The target is the CST complex subunit Ten1 from Teratosphaeriaceae.

Target sequence: MPEPSRLVKLGQLHQIDKGSKVRFLACVHNYDGQTARLTLKDRYPATSPGTPTAIVSIHGVIDGMNHELLETGAWLNVMGYVRSSPPDLVTSKPNRSKTARLTYIEATMIWSAGAIKLDVYQAAVTSLQETATIEPPD

Starting binder: NGYMAMLIKKMSPEDAYKTVISYLQMAAFTFPEYKDEFESKKKEVKKLRKSGSKDKKKLKKILKKAERIVFQ

All structures and effects on binding described here are computed, not measured, and may be mistaken.

The first round makes T30S in helix 2 of the binder, where T30 hydrogen-bonds to the backbone of target T108 and rests on M109. With this mutation, the complex is predicted to be more stable, and the variant becomes the current lead. Serine keeps both interactions, so the hydroxyl appears sufficient without the methyl. Binder L7 gains target Y121 and binder F31 gains target M79, while binder Q25 loses its hydrogen bonds. The smaller residue may let the binder settle differently.

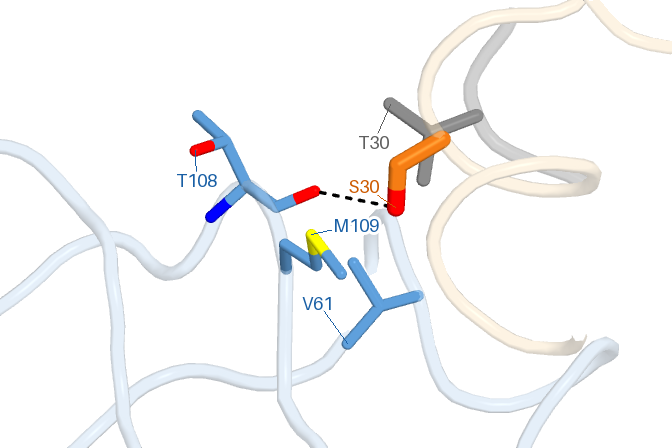
T30S beside target V61, T108 and M109, with the old side chain in gray, the new one in orange and target residues in blue. In every panel, a dashed line is a polar contact in that particular model; some don't hold up in repeat predictions, and the text doesn't count them.

Next comes Y3W+Q72N. Y3, in helix 1, lies against target L7, Y121 and L128 and hydrogen-bonds to N77; Q72, at the binder's C-terminus, grazes target P2 and P4. The modelled result is no net effect on binding, and the lead stays. Tryptophan preserves the tyrosine's interactions and adds target L25 and V125, while N72 only brushes P2. The site seems to accommodate a larger aromatic, though contacts lost elsewhere may offset any benefit.

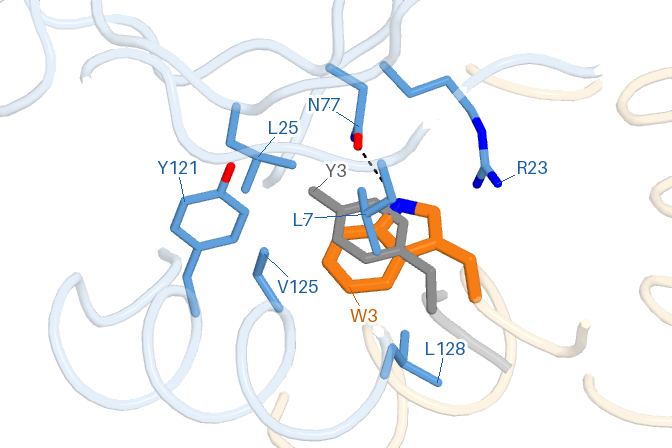
Y3W with target L7, L25, N77, Y121, V125 and L128.

In M26Q+Q72H, the terminal glutamine changes along with helix 2's M26, which spans target G64, M65, M109, I110 and W111. The pair is predicted to disfavor binding. Q26 hydrogen-bonds to the G64 backbone but loses M65, and H72 meets target P2 and P4, bonding to the P2 backbone. A polar amide in a largely hydrophobic site may cost more than these bonds return, although the two mutations cannot be judged separately.

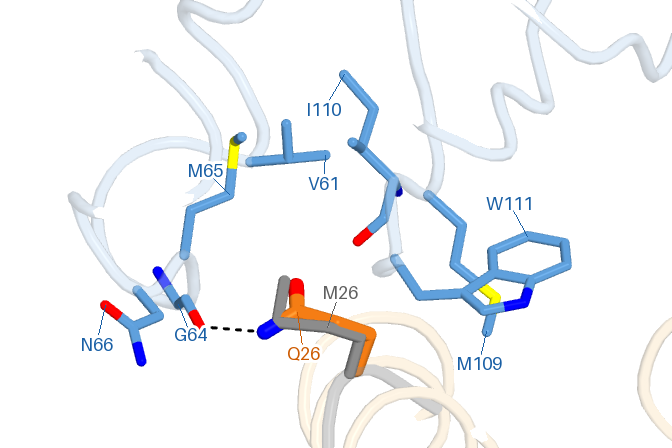
M26Q with target G64, M65, M109, I110 and W111.

Q25M replaces a helix 2 glutamine that, in the lead, only skims target G64 and N66. Against the current lead, the variant is expected to bind far more weakly. The model cannot place it reliably on the target. Q25 hydrogen-bonds to both residues in the starting design, so a polar group may suit this edge, but its faint contacts in the lead do not explain so large a drop.

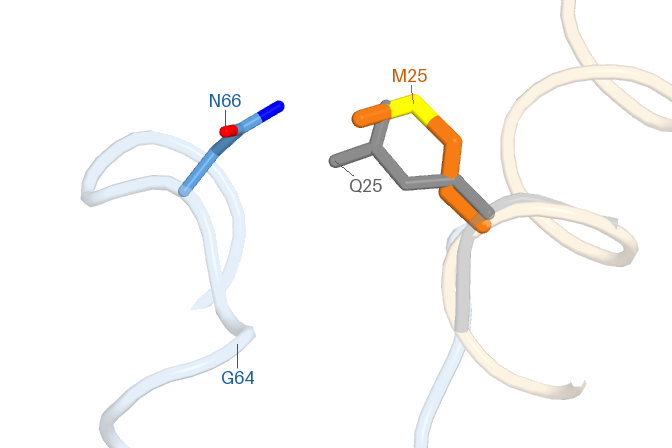
Q25M near target G64 and N66, with the variant laid onto the earlier design's pose.

The following round makes F71K in helix 4, where the phenylalanine sits against target R23, M79 and W111. The computed complex is about as stable as before, and the mutation is not kept. Lysine leaves that patch and only grazes target P2, but binder E67 forms a salt bridge with target R23. That new pairing may compensate for the missing ring.

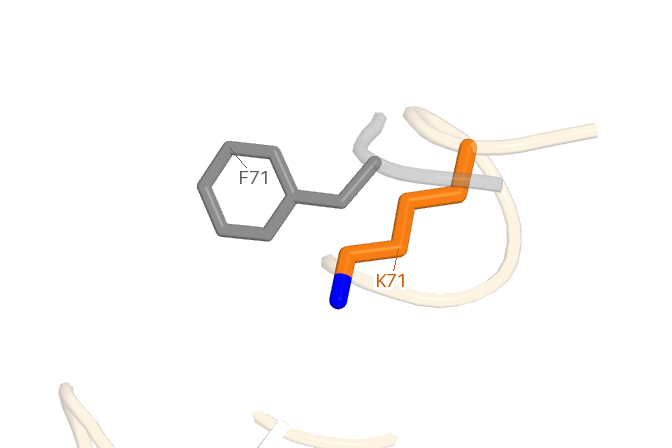
F71K, with the old binder laid onto the new pose and no target residue close enough to be drawn.

M6E changes a helix 1 methionine that leans on target A124 and L128. What follows is a large predicted impairment, with no dependable binding arrangement. A carboxylate is probably a poor match for this nonpolar face of the target helix, where it would shed water without finding a partner.

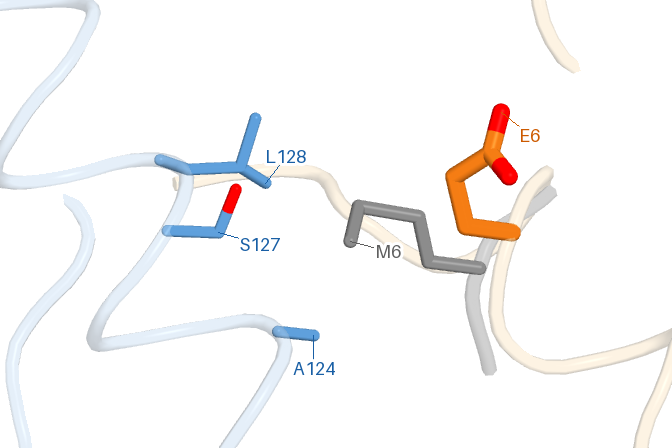
M6E near target A124, S127 and L128, with the variant laid onto the earlier design's pose.

Y23F+F31Y removes a hydroxyl from one ring and adds one to another. Y23, in helix 2, covers target M109 and W111, and F31, in the loop after it, touches target P2 and M79. Together the mutations favor binding in the model, and both enter the current lead. F23 keeps the same partners, while Y31 keeps P2 and trades M79 for M109. Phenylalanine plausibly suits the hydrophobic surface under position 23, but neither mutation can be credited alone.

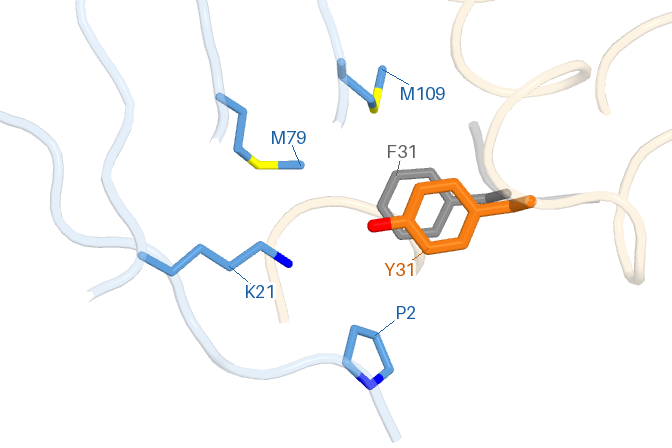
F31Y with target P2, K21, M79 and M109.

I69L alters a helix 4 residue that has only a glancing contact with target P2. The variant is predicted to bind more weakly than the lead. Leucine is just as peripheral; elsewhere, binder Y3 gains target R23 and binder L7 loses target I116. The local contacts offer no explanation, and the effect may pass through the binder's own packing.

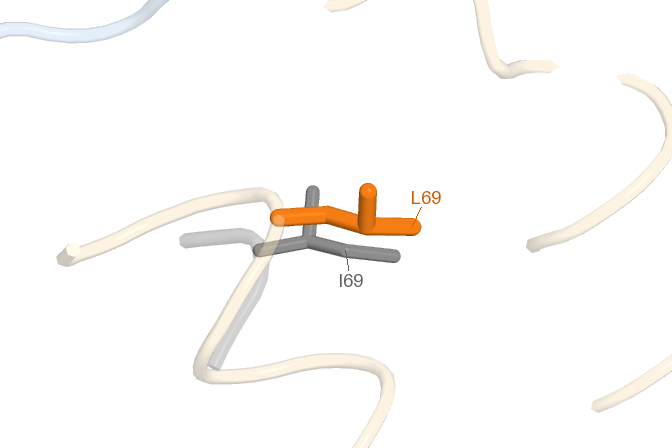
I69L, with no target residue close enough to be drawn.

F71L returns to the ring lying on target R23, M79 and W111. With leucine there, the complex is expected to be much less stable. All of those partners are still touched, so the contacts do not account for the loss. Leucine may fill the site less well than a flat ring while lacking the compensating salt bridge seen with lysine, although that variant came from an earlier lead.

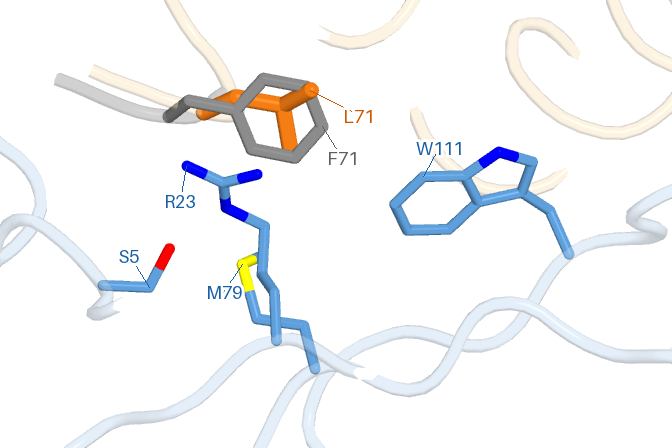
F71L with target S5, R23, M79 and W111.

L7E+F71W changes the same phenylalanine along with binder L7, which rests on target I116 from helix 1. The computed consequence is a severe impairment of binding. Both new residues keep their predecessors' partners, while binder Y3 loses its packing against target N77. A charge pressed against isoleucine is a likely cause, but the bulkier tryptophan could also contribute.

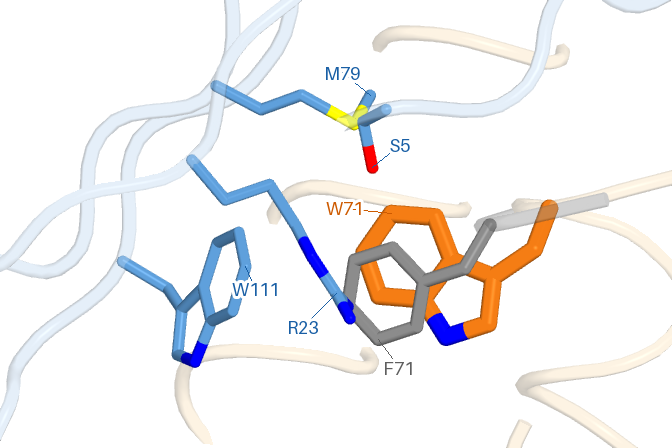
F71W with target S5, R23, M79 and W111.

Y31L replaces the loop tyrosine that touches target P2 and M109. This mutation is predicted to disfavor binding strongly. Leucine retains only P2, and binder L7 loses target I116. Both phenylalanine and tyrosine reach a target methionine from here, which suggests that the position needs the length and flat face of an aromatic ring.

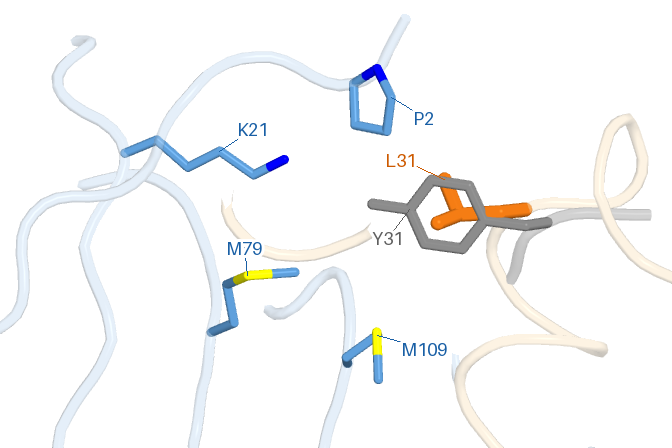
Y31L with target P2, K21, M79 and M109.

Y3R acts on the tyrosine that nestles among target L7, N77 and Y121 and hydrogen-bonds to N77. Compared with the current lead, the variant's predicted binding is far weaker, and its position on the target is uncertain. Arginine can donate hydrogen bonds, but its charge probably fits this mostly hydrophobic pocket badly. The earlier tolerance of tryptophan is consistent with a preference for aromatics.

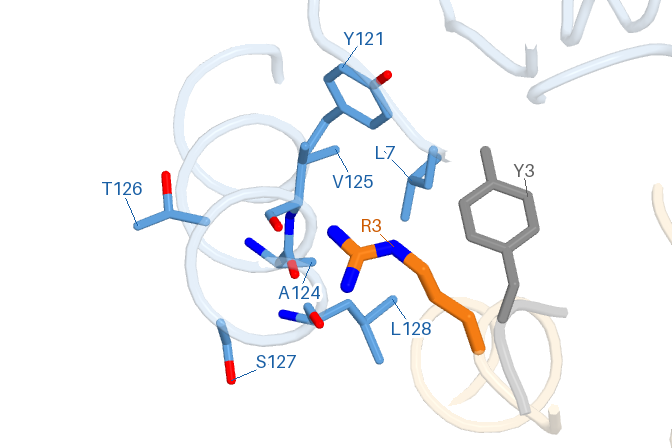
Y3R near target L7, Y121, V125 and L128, with the variant laid onto the earlier design's pose.

The next round makes M4E in helix 1, where methionine lies on target W111. Once the binder carries it, the modelled complex is far less stable and has no well-defined geometry. Glutamate likely cannot replace the nonpolar contact that methionine makes with the indole ring.

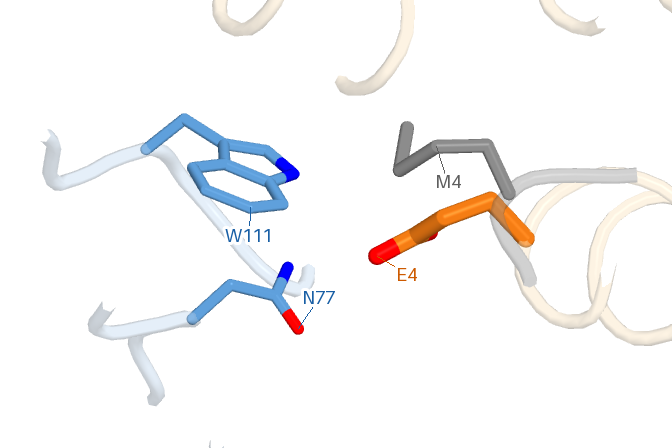
M4E with target N77 and W111.

M6G+S30T removes the side chain that meets target A124 and L128 and restores threonine where S30 hydrogen-bonds to the target T108 backbone. Binding is predicted to suffer greatly, and no trustworthy placement emerges. Glycine gives up hydrophobic contact and may loosen helix 1. Threonine was already less favorable than serine in the first round, so both mutations may play a part.

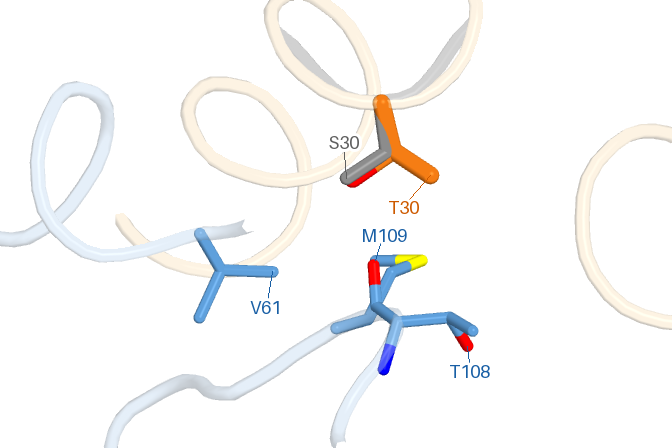
S30T near target V61, T108 and M109, with the variant laid onto the earlier design's pose.

M26V shortens the methionine that now stretches across target V61, G64, M65, M109 and I110. In the model, this heavily disfavors binding. Valine reaches only M109 and I110, and binder F29 loses target V61. Taken with the glutamine variant, this suggests that the site wants both length and nonpolar character.

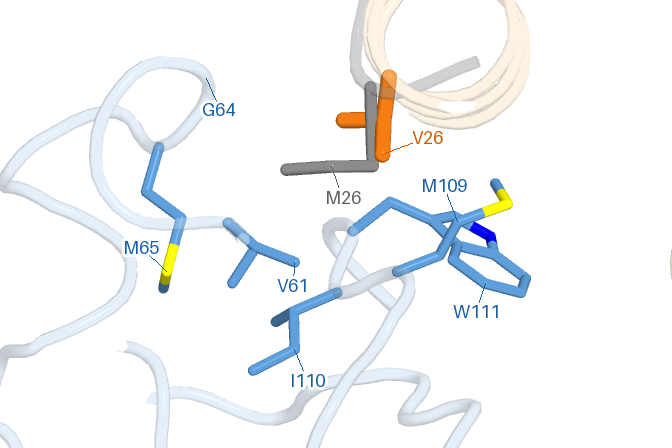
M26V with target V61, G64, M65, M109, I110 and W111.

K10D reverses a charge in the loop after helix 1, where K10 touches target V120. The variant is predicted to bind more tightly and becomes the current lead. Aspartate keeps the V120 contact, and binder M11 regains target I116. Target K117 is nearby, so a negative charge may be more welcome than a positive one, although no salt bridge is seen.

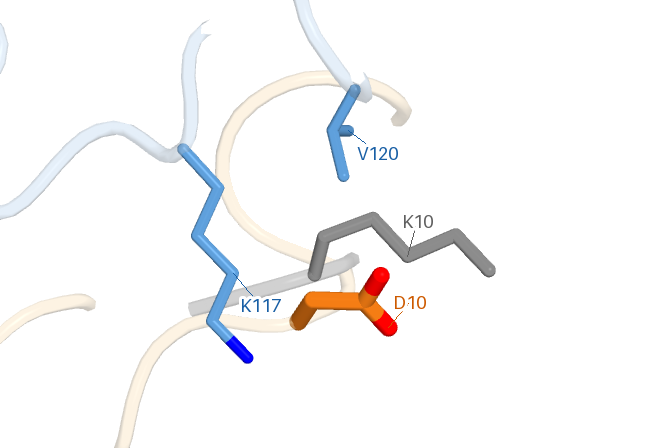
K10D with target K117 and V120.

M6W enlarges the helix 1 residue resting on target A124 and L128. With tryptophan in place, the complex is expected to be less stable. The ring keeps A124 and picks up target V120 and Y121, but lets go of L128. Binder Y3, D10 and M11 also lose target L128, V120 and I116, respectively, so the extra bulk probably displaces its neighbors.

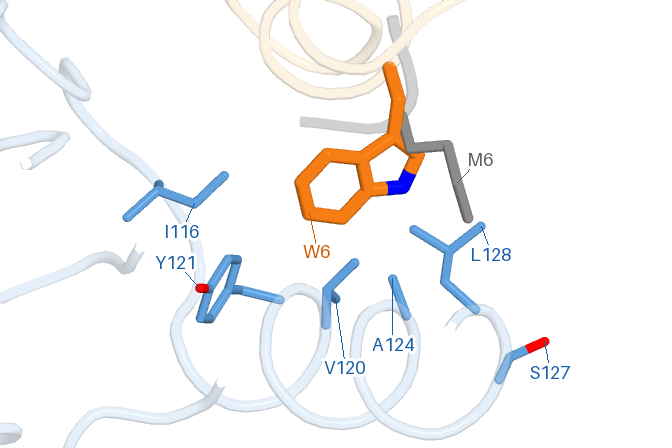
M6W with target V120, Y121, A124 and L128.

D15L+F29Y changes two helix 2 residues: D15, which just brushes target A115, and F29, which lies over target V61, D63 and G64. The predicted effect is a major impairment. L15 settles against target G114 and A115 and Y29 keeps the phenylalanine's partners, but binder D10 and M11 lose target V120 and I116. Leucine may disturb that loop, or the new hydroxyl may sit poorly near D63; this round cannot distinguish the two.

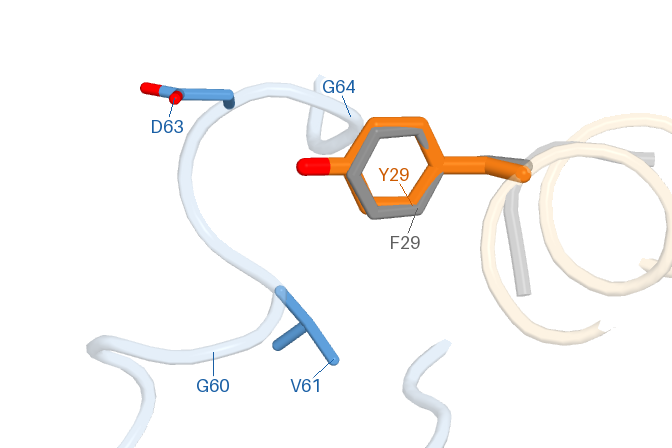
F29Y with target G60, V61, D63 and G64.

The best design overall carries K10D+Y23F+T30S+F31Y. It is predicted to bind far better than the starting binder, with a confidently modelled interface.

Final binder: NGYMAMLIKDMSPEDAYKTVISFLQMAAFSYPEYKDEFESKKKEVKKLRKSGSKDKKKLKKILKKAERIVFQ

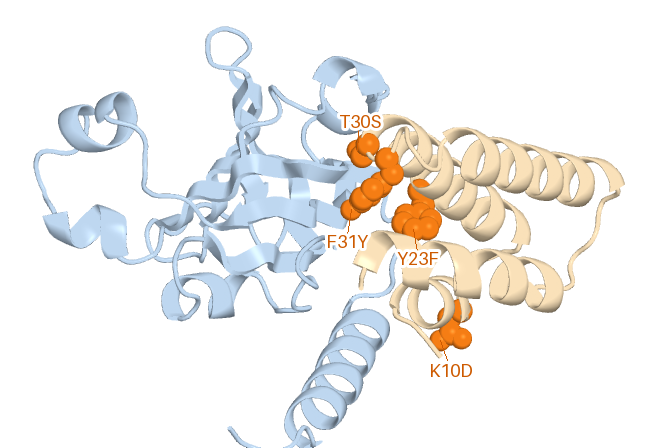
The whole final complex, with the target in pale blue, the binder in pale orange and the side chains that differ from the start as orange spheres.

For this target, the predictions favor a largely hydrophobic interface with a few well-placed hydrogen bonds. On binder helix 1, they favor an aromatic at position 3 that can bond to target N77, methionine at 4 against W111, methionine at 6 against A124 and L128, and leucine at 7 against I116. In the following loop, aspartate is preferred to lysine at 10, near target K117.

Along helix 2, the favored residues are a long nonpolar methionine at 26, reaching from target V61 to I110, and a small serine at 30 bonding to the T108 backbone. Aromatics at binder 23 and 31 flank target M109, best as the phenylalanine and tyrosine introduced together. Binder S22, bonded to target S112, and F29, over target V61, complete this face. On helix 4, phenylalanine at 71 suits target R23, M79 and W111, although lysine fares about as well in an earlier lead.

The predictions argue against charges at binder positions 3, 4 and 6, and possibly 7, against excess bulk at 6, and against shorter branched residues at 26, 31 and 71. They also favor leaving Q25 and I69 alone, even though these binder residues hardly meet the target.